# Reading an Antibody Interface on an SRPBCC Family Protein

Target, an SRPBCC family protein from Chloroflexota: MVEINREVIIDASLERIFVYLSKPGNLPDIWPSLILIKNERLLPNGGYSFQWEYKMFGMHFKGTGEYTHIVPNQWFTVTIKGNLESVITWTFRPNDGQTRVTFTIEYQTPLPILNRIGKMIIENMNEREADLILANLQAIFTGNQSKNR

Starting antibody Fv, heavy chain then light chain: VH: EVQLQESGPSLVKPSQTLSLTCSVTGDVSNLLGWSWIRKFPGNKLEYMGYIRDPIFFSYHPSLKSRISITRDTSKNQHYLQLSSVTTEDTATYYCANPDLDYWGEGTLVTVSA VL: DIVLTQSPATLSVTPGDSVSLSCRASQSISSFLHWYQQKSHESPRLLIKYADELESGIPSRFSGSGSGTDFTLSINSVETEDFGMYFCQQSKKRPYTFGGGTKLEIK

Folding the sequences together gives this model.
Amino acid sequence: MVEINREVIIDASLERIFVYLSKPGNLPDIWPSLILIKNERLLPNGGYSFQWEYKMFGMHFKGTGEYTHIVPNQWFTVTIKGNLESVITWTFRPNDGQTRVTFTIEYQTPLPILNRIGKMIIENMNEREADLILANLQAIFTGNQSKNR
Amino acid sequence: EVQLQESGPSLVKPSQTLSLTCSVTGDVSNLLGWSWIRKFPGNKLEYMGYIRDPIFFSYHPSLKSRISITRDTSKNQHYLQLSSVTTEDTATYYCANPDLDYWGEGTLVTVSA
Amino acid sequence: DIVLTQSPATLSVTPGDSVSLSCRASQSISSFLHWYQQKSHESPRLLIKYADELESGIPSRFSGSGSGTDFTLSINSVETEDFGMYFCQQSKKRPYTFGGGTKLEIK
């Protein structure tokens, strides 16, 4: 099991960032290895279920995801199942007129026969991926509200 | 609102398995996992490990071969098993959630011949 | 493993004094540092999360500051109920670790 914790401060309202991240269709715009999101379905808890495709270490992975716990404008979790399994937690805290966003992901290394070096390479790539996700999120809310497709 | 309570033996012999139960009451809808912490004589705290929904768990590396944390969601209970105990496992054991917002009352377990 | 070093080990004060407790991490943990109080015969109680966020129900005389490797818990005007052990804990990287504690005792 691997865990990554990262945080960023964004000059935007907490509610705007929460709404943005609560829609799975927005995630490919900030998450470089996330190829696509499709078949989004609204759930009774106000979140979504969806299908995903992901690229890691040159390989393609597929599965489903679901917003499993939602506390409006505070935090929510997304459970990822399929060829990759993980739990993602997004936490939102006010910070002197700005918003502190914490990104936590727990995942299993998807290639169980990898040697130590291969596992270290994937883990380092995923650490850098998390930094990129938060930097991209910050960029969306800083300056103007453009989206990457 | 959320209450956690440890139960189990207070005395265990060396080489045996320590088994503890944590019972949880109250509104657990926002609790996403369960953890065990122990406090040694001398006020040293150790985060032993956790399980987190749906399938994730983590154990302290020094305990990895001896520890098991499991749960029964229908009973709102989770369990600690620590095999092959020695006197160095004498400690007060607490159950908690992984983020340590909620703690049980703690139960002293003594390992002695 | 990330080592948290707390200082001083013991702090003797008179009620009404203001105090600061230090926690230093062996590597950067950003703001992933939390403070707990444990009084005699009680379980630990969360005081501060993420370095500076006061937990609900904790008196405002408690505050936290710091980021990276150096963190401080401050108690403004210590009350008799504040005496006990104080621990810092990091959640940046597994295994999660605690500091060795600071004992706050009455002079």

The structures and the outcomes below are all computed predictions; no assay stands behind any of them. Binder residues carry the prefix H: (heavy chain) or L: (light chain), target residues carry none, and numbering runs sequentially along each chain.

## The Site

The modelled site lies mostly on strands of the target, and it is rich in charge. Glu3, Glu7 and Glu106 offer negative groups, while Arg6, Arg93 and Arg100 offer positive ones. Between them lie less polar patches, notably Met1, Val87 and the broad ring of Trp75.

In the starting model, the heavy chain covers Trp75, Val87 and Glu106. H:Arg52 forms a salt bridge with Glu106, and H:Phe56 lies across Met1 and Val87. The light chain covers the segment from Met1 to Glu7, with L:Tyr96 hydrogen-bonding to Glu3. L:Asp52 and L:Glu53 pair with Arg100 and Arg93.

Each variant below is compared with the reference, meaning the best design so far. The reference changes only when a variant is predicted to beat it.

## The Middle of CDR-H2

Problem: What happens to affinity for the target when H:Asp53 to Gly and H:Pro54 to Trp are introduced together?

Solution: Predicted affinity falls sharply, and the starting design remains the reference. In it, H:Pro54 packs against Thr79 and H:Asp53 only grazes Val87. With both mutations, the model finds no placement it can trust, so the new contacts cannot be read. Tryptophan is much bulkier than proline and may not fit here, but the two mutations were not separated.

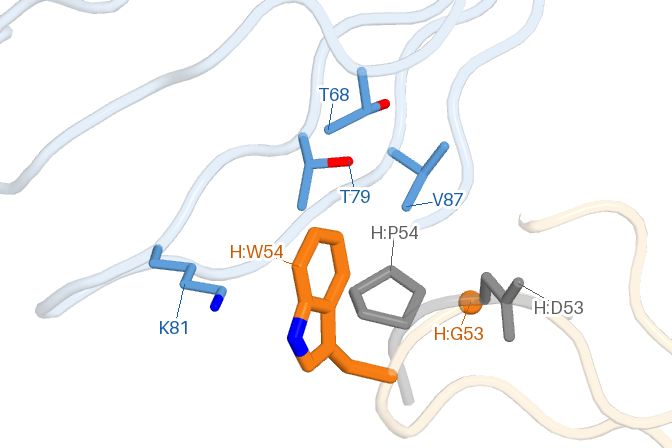
Close-up of H:Pro54 to Trp and H:Asp53 to Gly, old side chains gray, new ones orange, and target residues Thr68, Thr79, Lys81 and Val87 blue. These views use one predicted model apiece and draw its polar contacts as dashes; the text goes by what most predictions agree on, which may be fewer bonds.

## The Third Loops, CDR-L3 and CDR-H3

Problem: Can L:Arg94 to Leu be regarded as beneficial for engagement of the target?

Solution: No, it is predicted to be strongly detrimental, and the reference stands. L:Arg94 packs on Met1 and Glu3, and its side chain hydrogen-bonds to the backbone of Met1. Leucine can pack but cannot form that hydrogen bond, nor offer a positive charge near Glu3, which may be why this variant yields no dependable pose.

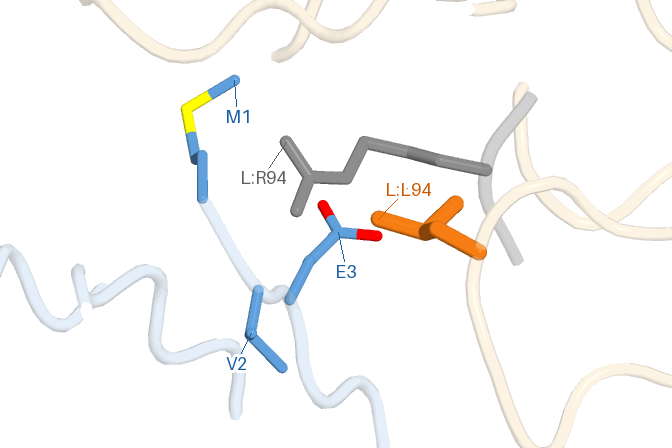
Close-up of L:Arg94 to Leu with target residues Met1, Val2 and Glu3.

Problem: Does L:Lys92 to Gly compromise binding relative to the reference?

Solution: Yes, the prediction is that it does, plainly though not drastically, and the reference is kept. L:Lys92 uses its backbone to hydrogen-bond to Asn5, while its charged end lies near the like charge of Arg6. Glycine removes that repulsion but also the whole side chain, and the binding pose becomes uncertain. The side chain's bulk probably helps here despite its awkward neighbor.

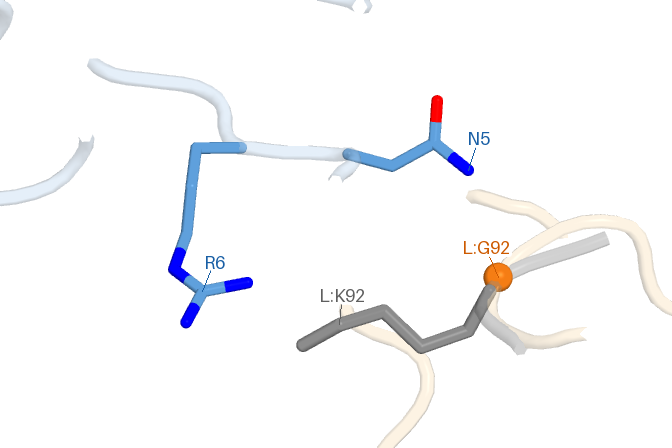
Close-up of L:Lys92 to Gly with target residues Asn5 and Arg6.

Problem: What happens to affinity when H:Pro98 to Lys in CDR-H3 is paired with L:Lys92 to Arg?

Solution: Predicted affinity rises, and this variant becomes the reference. H:Pro98 has no steady contact with the target, whereas H:Lys98 forms a salt bridge with Glu3. L:Arg92 keeps the backbone hydrogen bond to Asn5 and adds one from its side chain to the Asn5 backbone, although it still sits near Arg6. H:Arg52 also gains packing on Val87. The new charge pairing is a likely contributor, but the gain belongs to the pair of mutations.

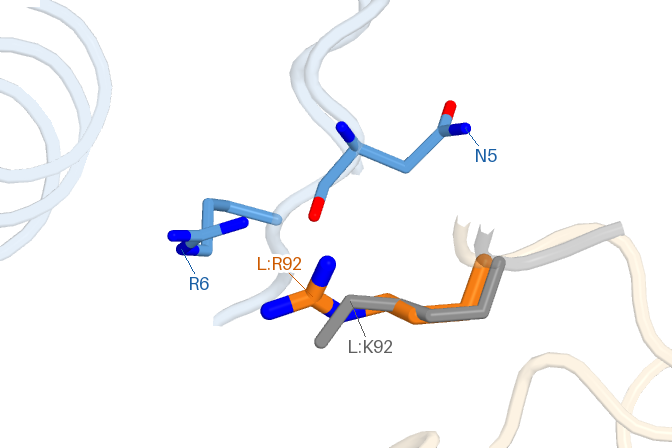
Close-up of L:Lys92 to Arg with target residues Asn5 and Arg6.

## Around Glu106 and Glu3

Problem: Can H:Arg52 to Asn, in CDR-H2, be regarded as beneficial for engagement of the target?

Solution: No, it is predicted to be severely detrimental, so the reference is unchanged. H:Arg52 packs on Val87 and forms a salt bridge with Glu106. Asparagine is shorter and uncharged, so it cannot replace that salt bridge. This probably explains much of the loss, though the variant has no reliable pose to inspect.

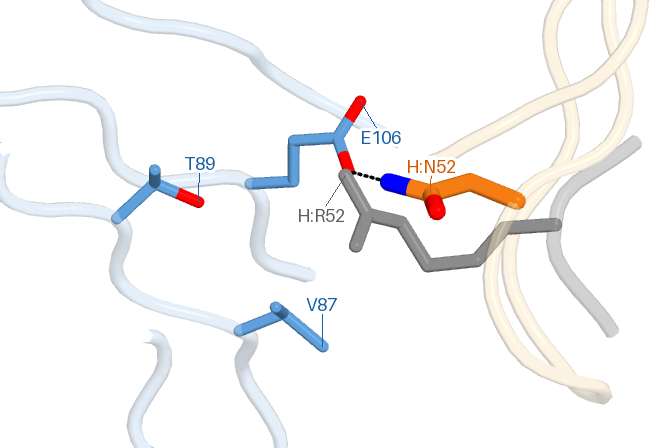
Close-up of H:Arg52 to Asn with target residues Val87, Thr89 and Glu106.

Problem: Does L:Arg94 to Leu compromise binding now that the reference carries H:Lys98 and L:Arg92?

Solution: No, it is now predicted to be a large improvement, and the variant becomes the reference. L:Arg94 gives up its contacts with Met1, and L:Leu94 packs on Glu3 instead. The salt bridge between L:Asp52 and Arg100 also disappears. The same mutation looked harmful in the starting design, so its value depends on its surroundings. One possible reason is that H:Lys98 already supplies a positive charge to Glu3, making a second one less necessary.

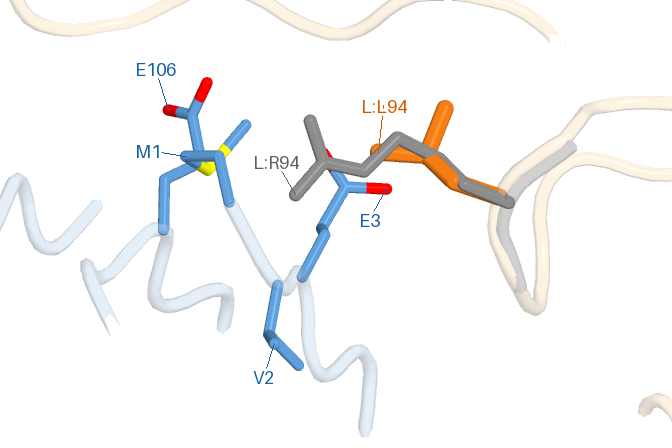
Close-up of L:Arg94 to Leu with target residues Met1, Val2, Glu3 and Glu106.

Problem: What happens to affinity when L:Tyr96 to Phe is introduced into CDR-L3?

Solution: Predicted affinity falls steeply, and the reference stays in place. L:Tyr96 both packs on Glu3 and hydrogen-bonds to it. Phenylalanine keeps the aromatic ring but loses the hydroxyl, so it cannot make that hydrogen bond. Since this is the only change, the missing polar group is the natural suspect, even though the model offers no trustworthy new pose.

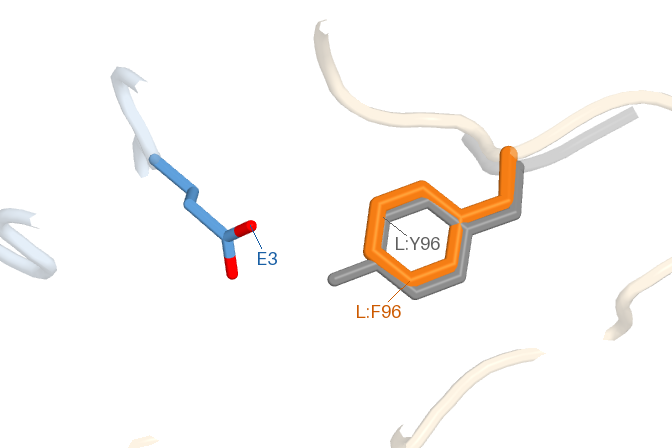
Close-up of L:Tyr96 to Phe with target residue Glu3.

Problem: Can H:Tyr50 to Phe together with L:Leu94 to Thr be regarded as beneficial?

Solution: No, the combination is predicted to be highly detrimental, and the reference is retained. H:Tyr50 packs on Met1 and hydrogen-bonds to Glu106, while H:Phe50 only packs on Glu106. L:Thr94 still packs on Glu3 and adds hydrogen bonds to its backbone. H:Ser58 and L:Arg92 gain hydrogen bonds too, while H:Phe56 loses its packing on Glu106. More hydrogen bonds therefore do not mean a better prediction. Losing the tyrosine hydroxyl beside Glu106 may matter, but neither mutation was tested alone.

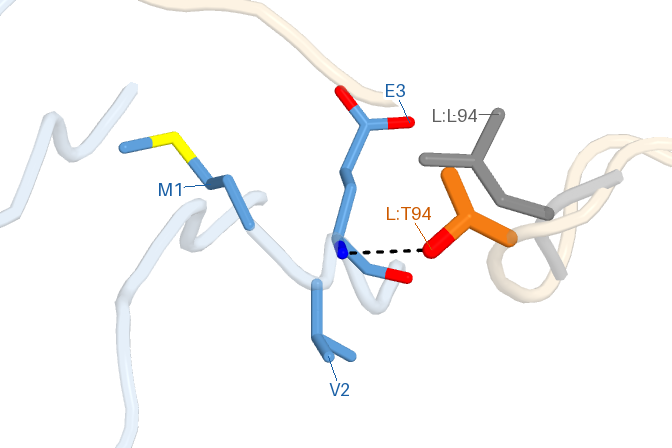
Close-up of L:Leu94 to Thr with target residues Met1, Val2 and Glu3.

## CDR-L1 and the Second Loops

Problem: Does L:Phe32 to Tyr with L:Lys93 to Arg compromise binding relative to the reference?

Solution: Yes, it is predicted to do so badly, and the reference holds. L:Phe32, in CDR-L1, packs across Asn5, Arg6, Glu7 and Thr102, and L:Lys93, in CDR-L3, forms a salt bridge with Glu127. Arginine keeps the positive charge and tyrosine keeps the ring, yet no convincing pose emerges. The contacts do not show which of these modest-looking swaps does the damage.

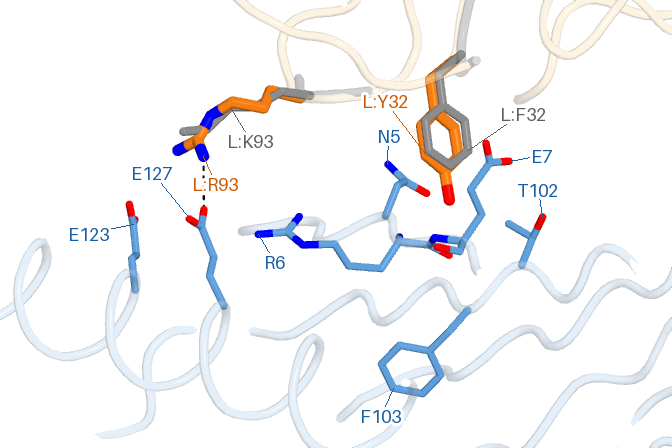
Close-up of L:Phe32 to Tyr and L:Lys93 to Arg with target residues Asn5, Arg6, Glu7, Thr102, Phe103, Glu123 and Glu127.

Problem: What happens to affinity when H:Ile55 to Lys is introduced into CDR-H2?

Solution: Predicted affinity holds steady, and the reference is not replaced. The backbone of H:Ile55 hydrogen-bonds to Gln108, and H:Lys55 preserves that bond while adding a salt bridge with Glu85. Meanwhile, L:Arg92 loses its packing on Arg6. The new charge pair suits acidic Glu85 but brings no visible net gain by itself.

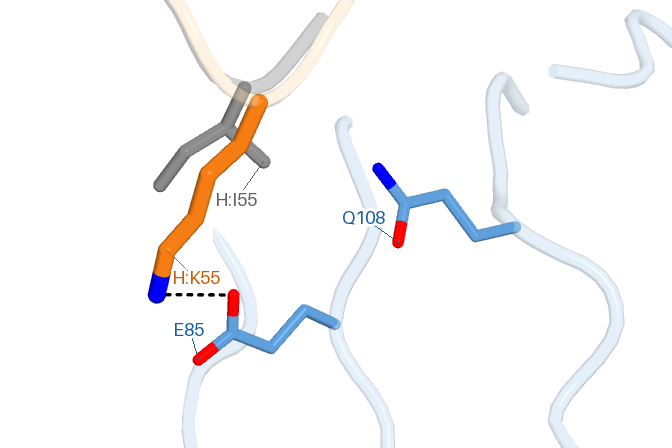
Close-up of H:Ile55 to Lys with target residues Glu85 and Gln108.

Problem: Can L:Ser30 to Tyr, in CDR-L1, be regarded as beneficial for engagement of the target?

Solution: No, it is predicted to be strongly detrimental, and the reference carries on. L:Ser30 packs on Glu7, whereas L:Tyr30 packs on Arg6. L:Arg92 in turn leaves Arg6 and forms a salt bridge with Glu127. The larger tyrosine may crowd a spot that suits a small residue, and the extra salt bridge does not make up for it.

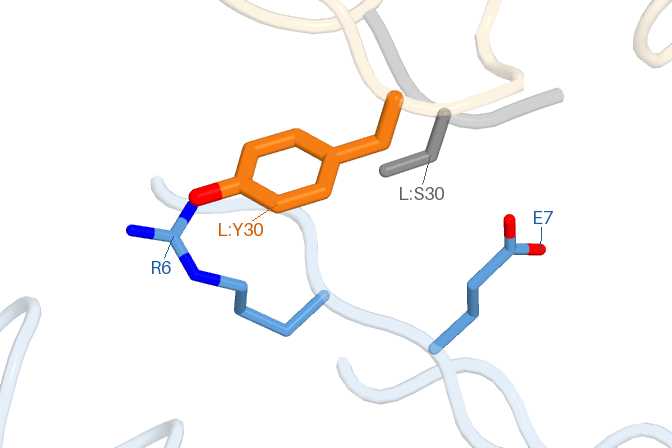
Close-up of L:Ser30 to Tyr with target residues Arg6 and Glu7.

Problem: Does H:Ile55 to Lys, now joined by L:Asp52 to Ser in CDR-L2, compromise binding?

Solution: No, the pair is predicted to be an improvement, and it becomes the reference. H:Lys55 again forms its salt bridge with Glu85 and keeps the backbone hydrogen bond to Gln108. Neither L:Asp52 in the previous reference nor L:Ser52 here makes a steady contact. H:Lys55 alone made no difference, so the serine seems to matter in this pairing, but the contacts do not say why.

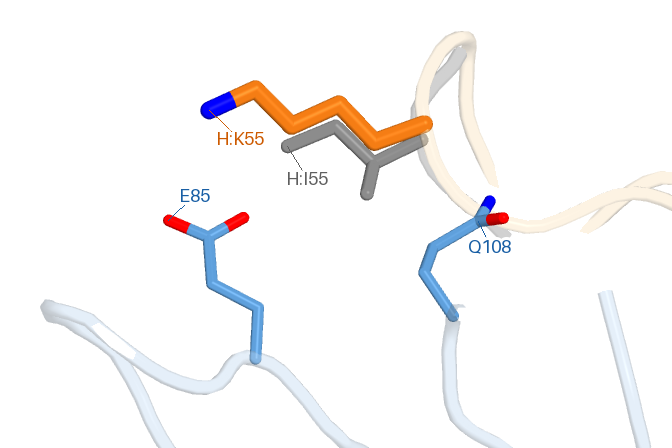
Close-up of H:Ile55 to Lys with target residues Glu85 and Gln108.

## CDR-H1 and the Aromatic Residues of CDR-H2

Problem: What happens to affinity when H:Leu32 to Trp is introduced into CDR-H1?

Solution: Predicted affinity is about level, so the reference stays. H:Leu32 packs on His69 and Trp75, while H:Trp32 keeps Trp75 and exchanges His69 for Thr89. H:Phe56 shifts from Glu85 toward Tyr107 and Gln108, and L:Tyr96 loses its packing on Glu3. A larger nonpolar residue is tolerated, perhaps because its gains and losses roughly cancel.

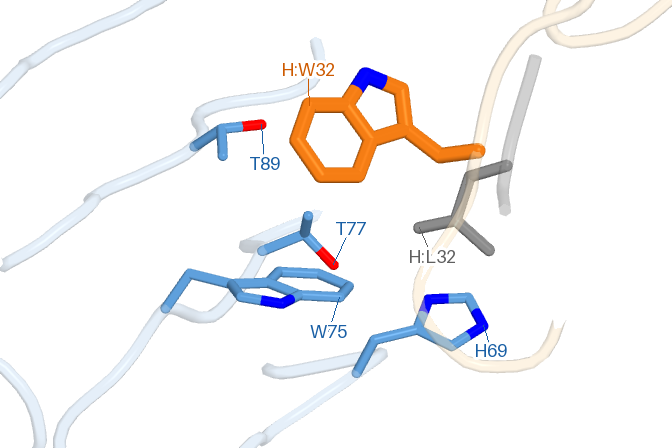
Close-up of H:Leu32 to Trp with target residues His69, Trp75, Thr77 and Thr89.

Problem: Can H:Phe56 to Tyr with L:Ser91 to Asn be regarded as beneficial?

Solution: No, the pair is predicted to be inconsequential, and the reference is kept. H:Phe56 packs on Met1, Glu85, Ser86, Val87 and Glu106. H:Tyr56 gives up Met1 and Glu85, gains Gln108, and hydrogen-bonds through its side chain to the Ser86 backbone. L:Asn91 keeps the backbone hydrogen bond to Asn5 that L:Ser91 makes. Both versions of H:56 are aromatic, which may be why the swap is tolerated.

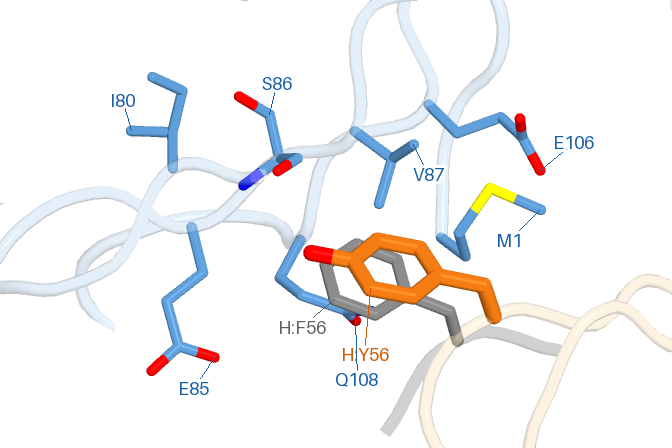
Close-up of H:Phe56 to Tyr with target residues Met1, Ile80, Glu85, Ser86, Val87, Glu106 and Gln108.

Problem: Does H:Asn30 to Ser with L:Leu94 to Lys compromise binding relative to the reference?

Solution: Yes, a clear loss is predicted, and the reference remains. H:Asn30 packs on Trp75, but the smaller H:Ser30 scarcely reaches it. L:Lys94 still packs on Glu3, as L:Leu94 does, without forming a salt bridge in the model. Reduced cover over Trp75 is a plausible cause, though the two mutations cannot be told apart.

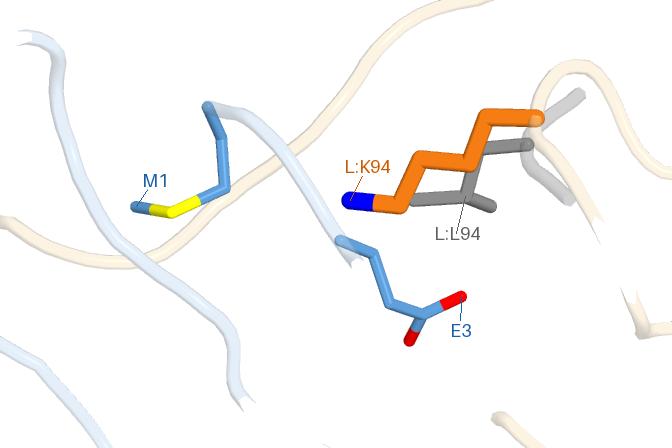
Close-up of L:Leu94 to Lys with target residues Met1 and Glu3.

Problem: What happens to affinity when H:Phe56 to Lys and H:Phe57 to Tyr are introduced together?

Solution: Predicted affinity drops heavily, and the reference is unchanged. H:Lys56 keeps packing on Met1 and Val87 but loses Ser86 and Glu106. It forms a salt bridge with Glu85, while H:Lys55 loses its own. H:Tyr57 adds a backbone hydrogen bond with Met1. The likely problem is lost aromatic surface at H:56, with one charge pair merely replacing another, but H:Tyr57 may also contribute.

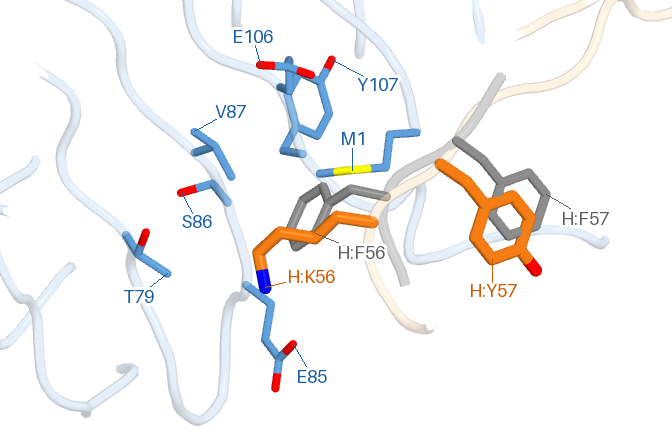
Close-up of H:Phe56 to Lys and H:Phe57 to Tyr with target residues Met1, Thr79, Glu85, Ser86, Val87, Glu106 and Tyr107.

## The Final Design

The overall best is the variant that brought in H:Lys55 and L:Ser52, on top of H:Lys98, L:Arg92 and L:Leu94. It is predicted to bind far better than the starting design.

Final antibody Fv, heavy chain then light chain: VH: EVQLQESGPSLVKPSQTLSLTCSVTGDVSNLLGWSWIRKFPGNKLEYMGYIRDPKFFSYHPSLKSRISITRDTSKNQHYLQLSSVTTEDTATYYCANKDLDYWGEGTLVTVSA VL: DIVLTQSPATLSVTPGDSVSLSCRASQSISSFLHWYQQKSHESPRLLIKYASELESGIPSRFSGSGSGTDFTLSINSVETEDFGMYFCQQSRKLPYTFGGGTKLEIK

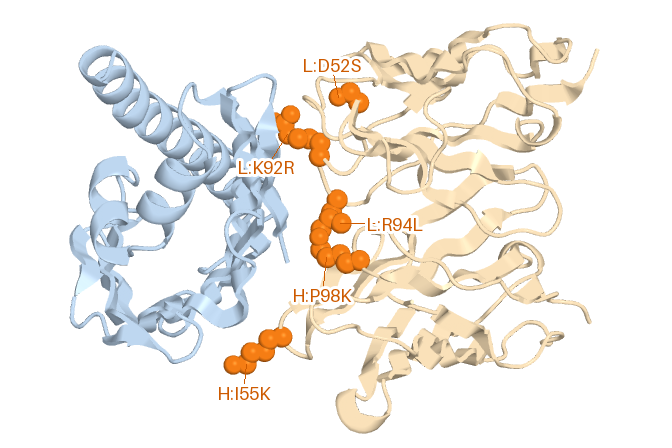
The whole final complex, target pale blue and binder pale orange, with side chains that differ from the start shown as orange spheres.

## What This Target Wants from a Binder

The predictions favor matching the target's charges while keeping its less polar patches covered. On the heavy chain, H:52 calls for a long, positive side chain to meet Glu106. H:Lys98 suits Glu3 and H:Lys55 suits Glu85, although their gains came with partner mutations. H:56 favors an aromatic residue, either phenylalanine or tyrosine. H:32 accepts leucine or tryptophan over Trp75, and H:Asn30 is the safer choice beside it.

On the light chain, L:Tyr96 needs both its ring and its hydroxyl at Glu3. L:92 favors a long side chain over glycine, with arginine part of an improved pair. L:30 is best kept small, and L:Phe32 is best left alone until it is tested separately from L:Lys93. L:Ser52 is worth keeping, though its benefit is unexplained.

L:94 carries the broadest lesson: leucine is predicted to hurt in the starting design and to help greatly once H:Lys98 and L:Arg92 are present. A mutation deserves another look when its neighbors change. What to avoid is removing a polar group that meets a charged target residue, adding bulk at L:30, or counting new hydrogen bonds and salt bridges as proof of better binding.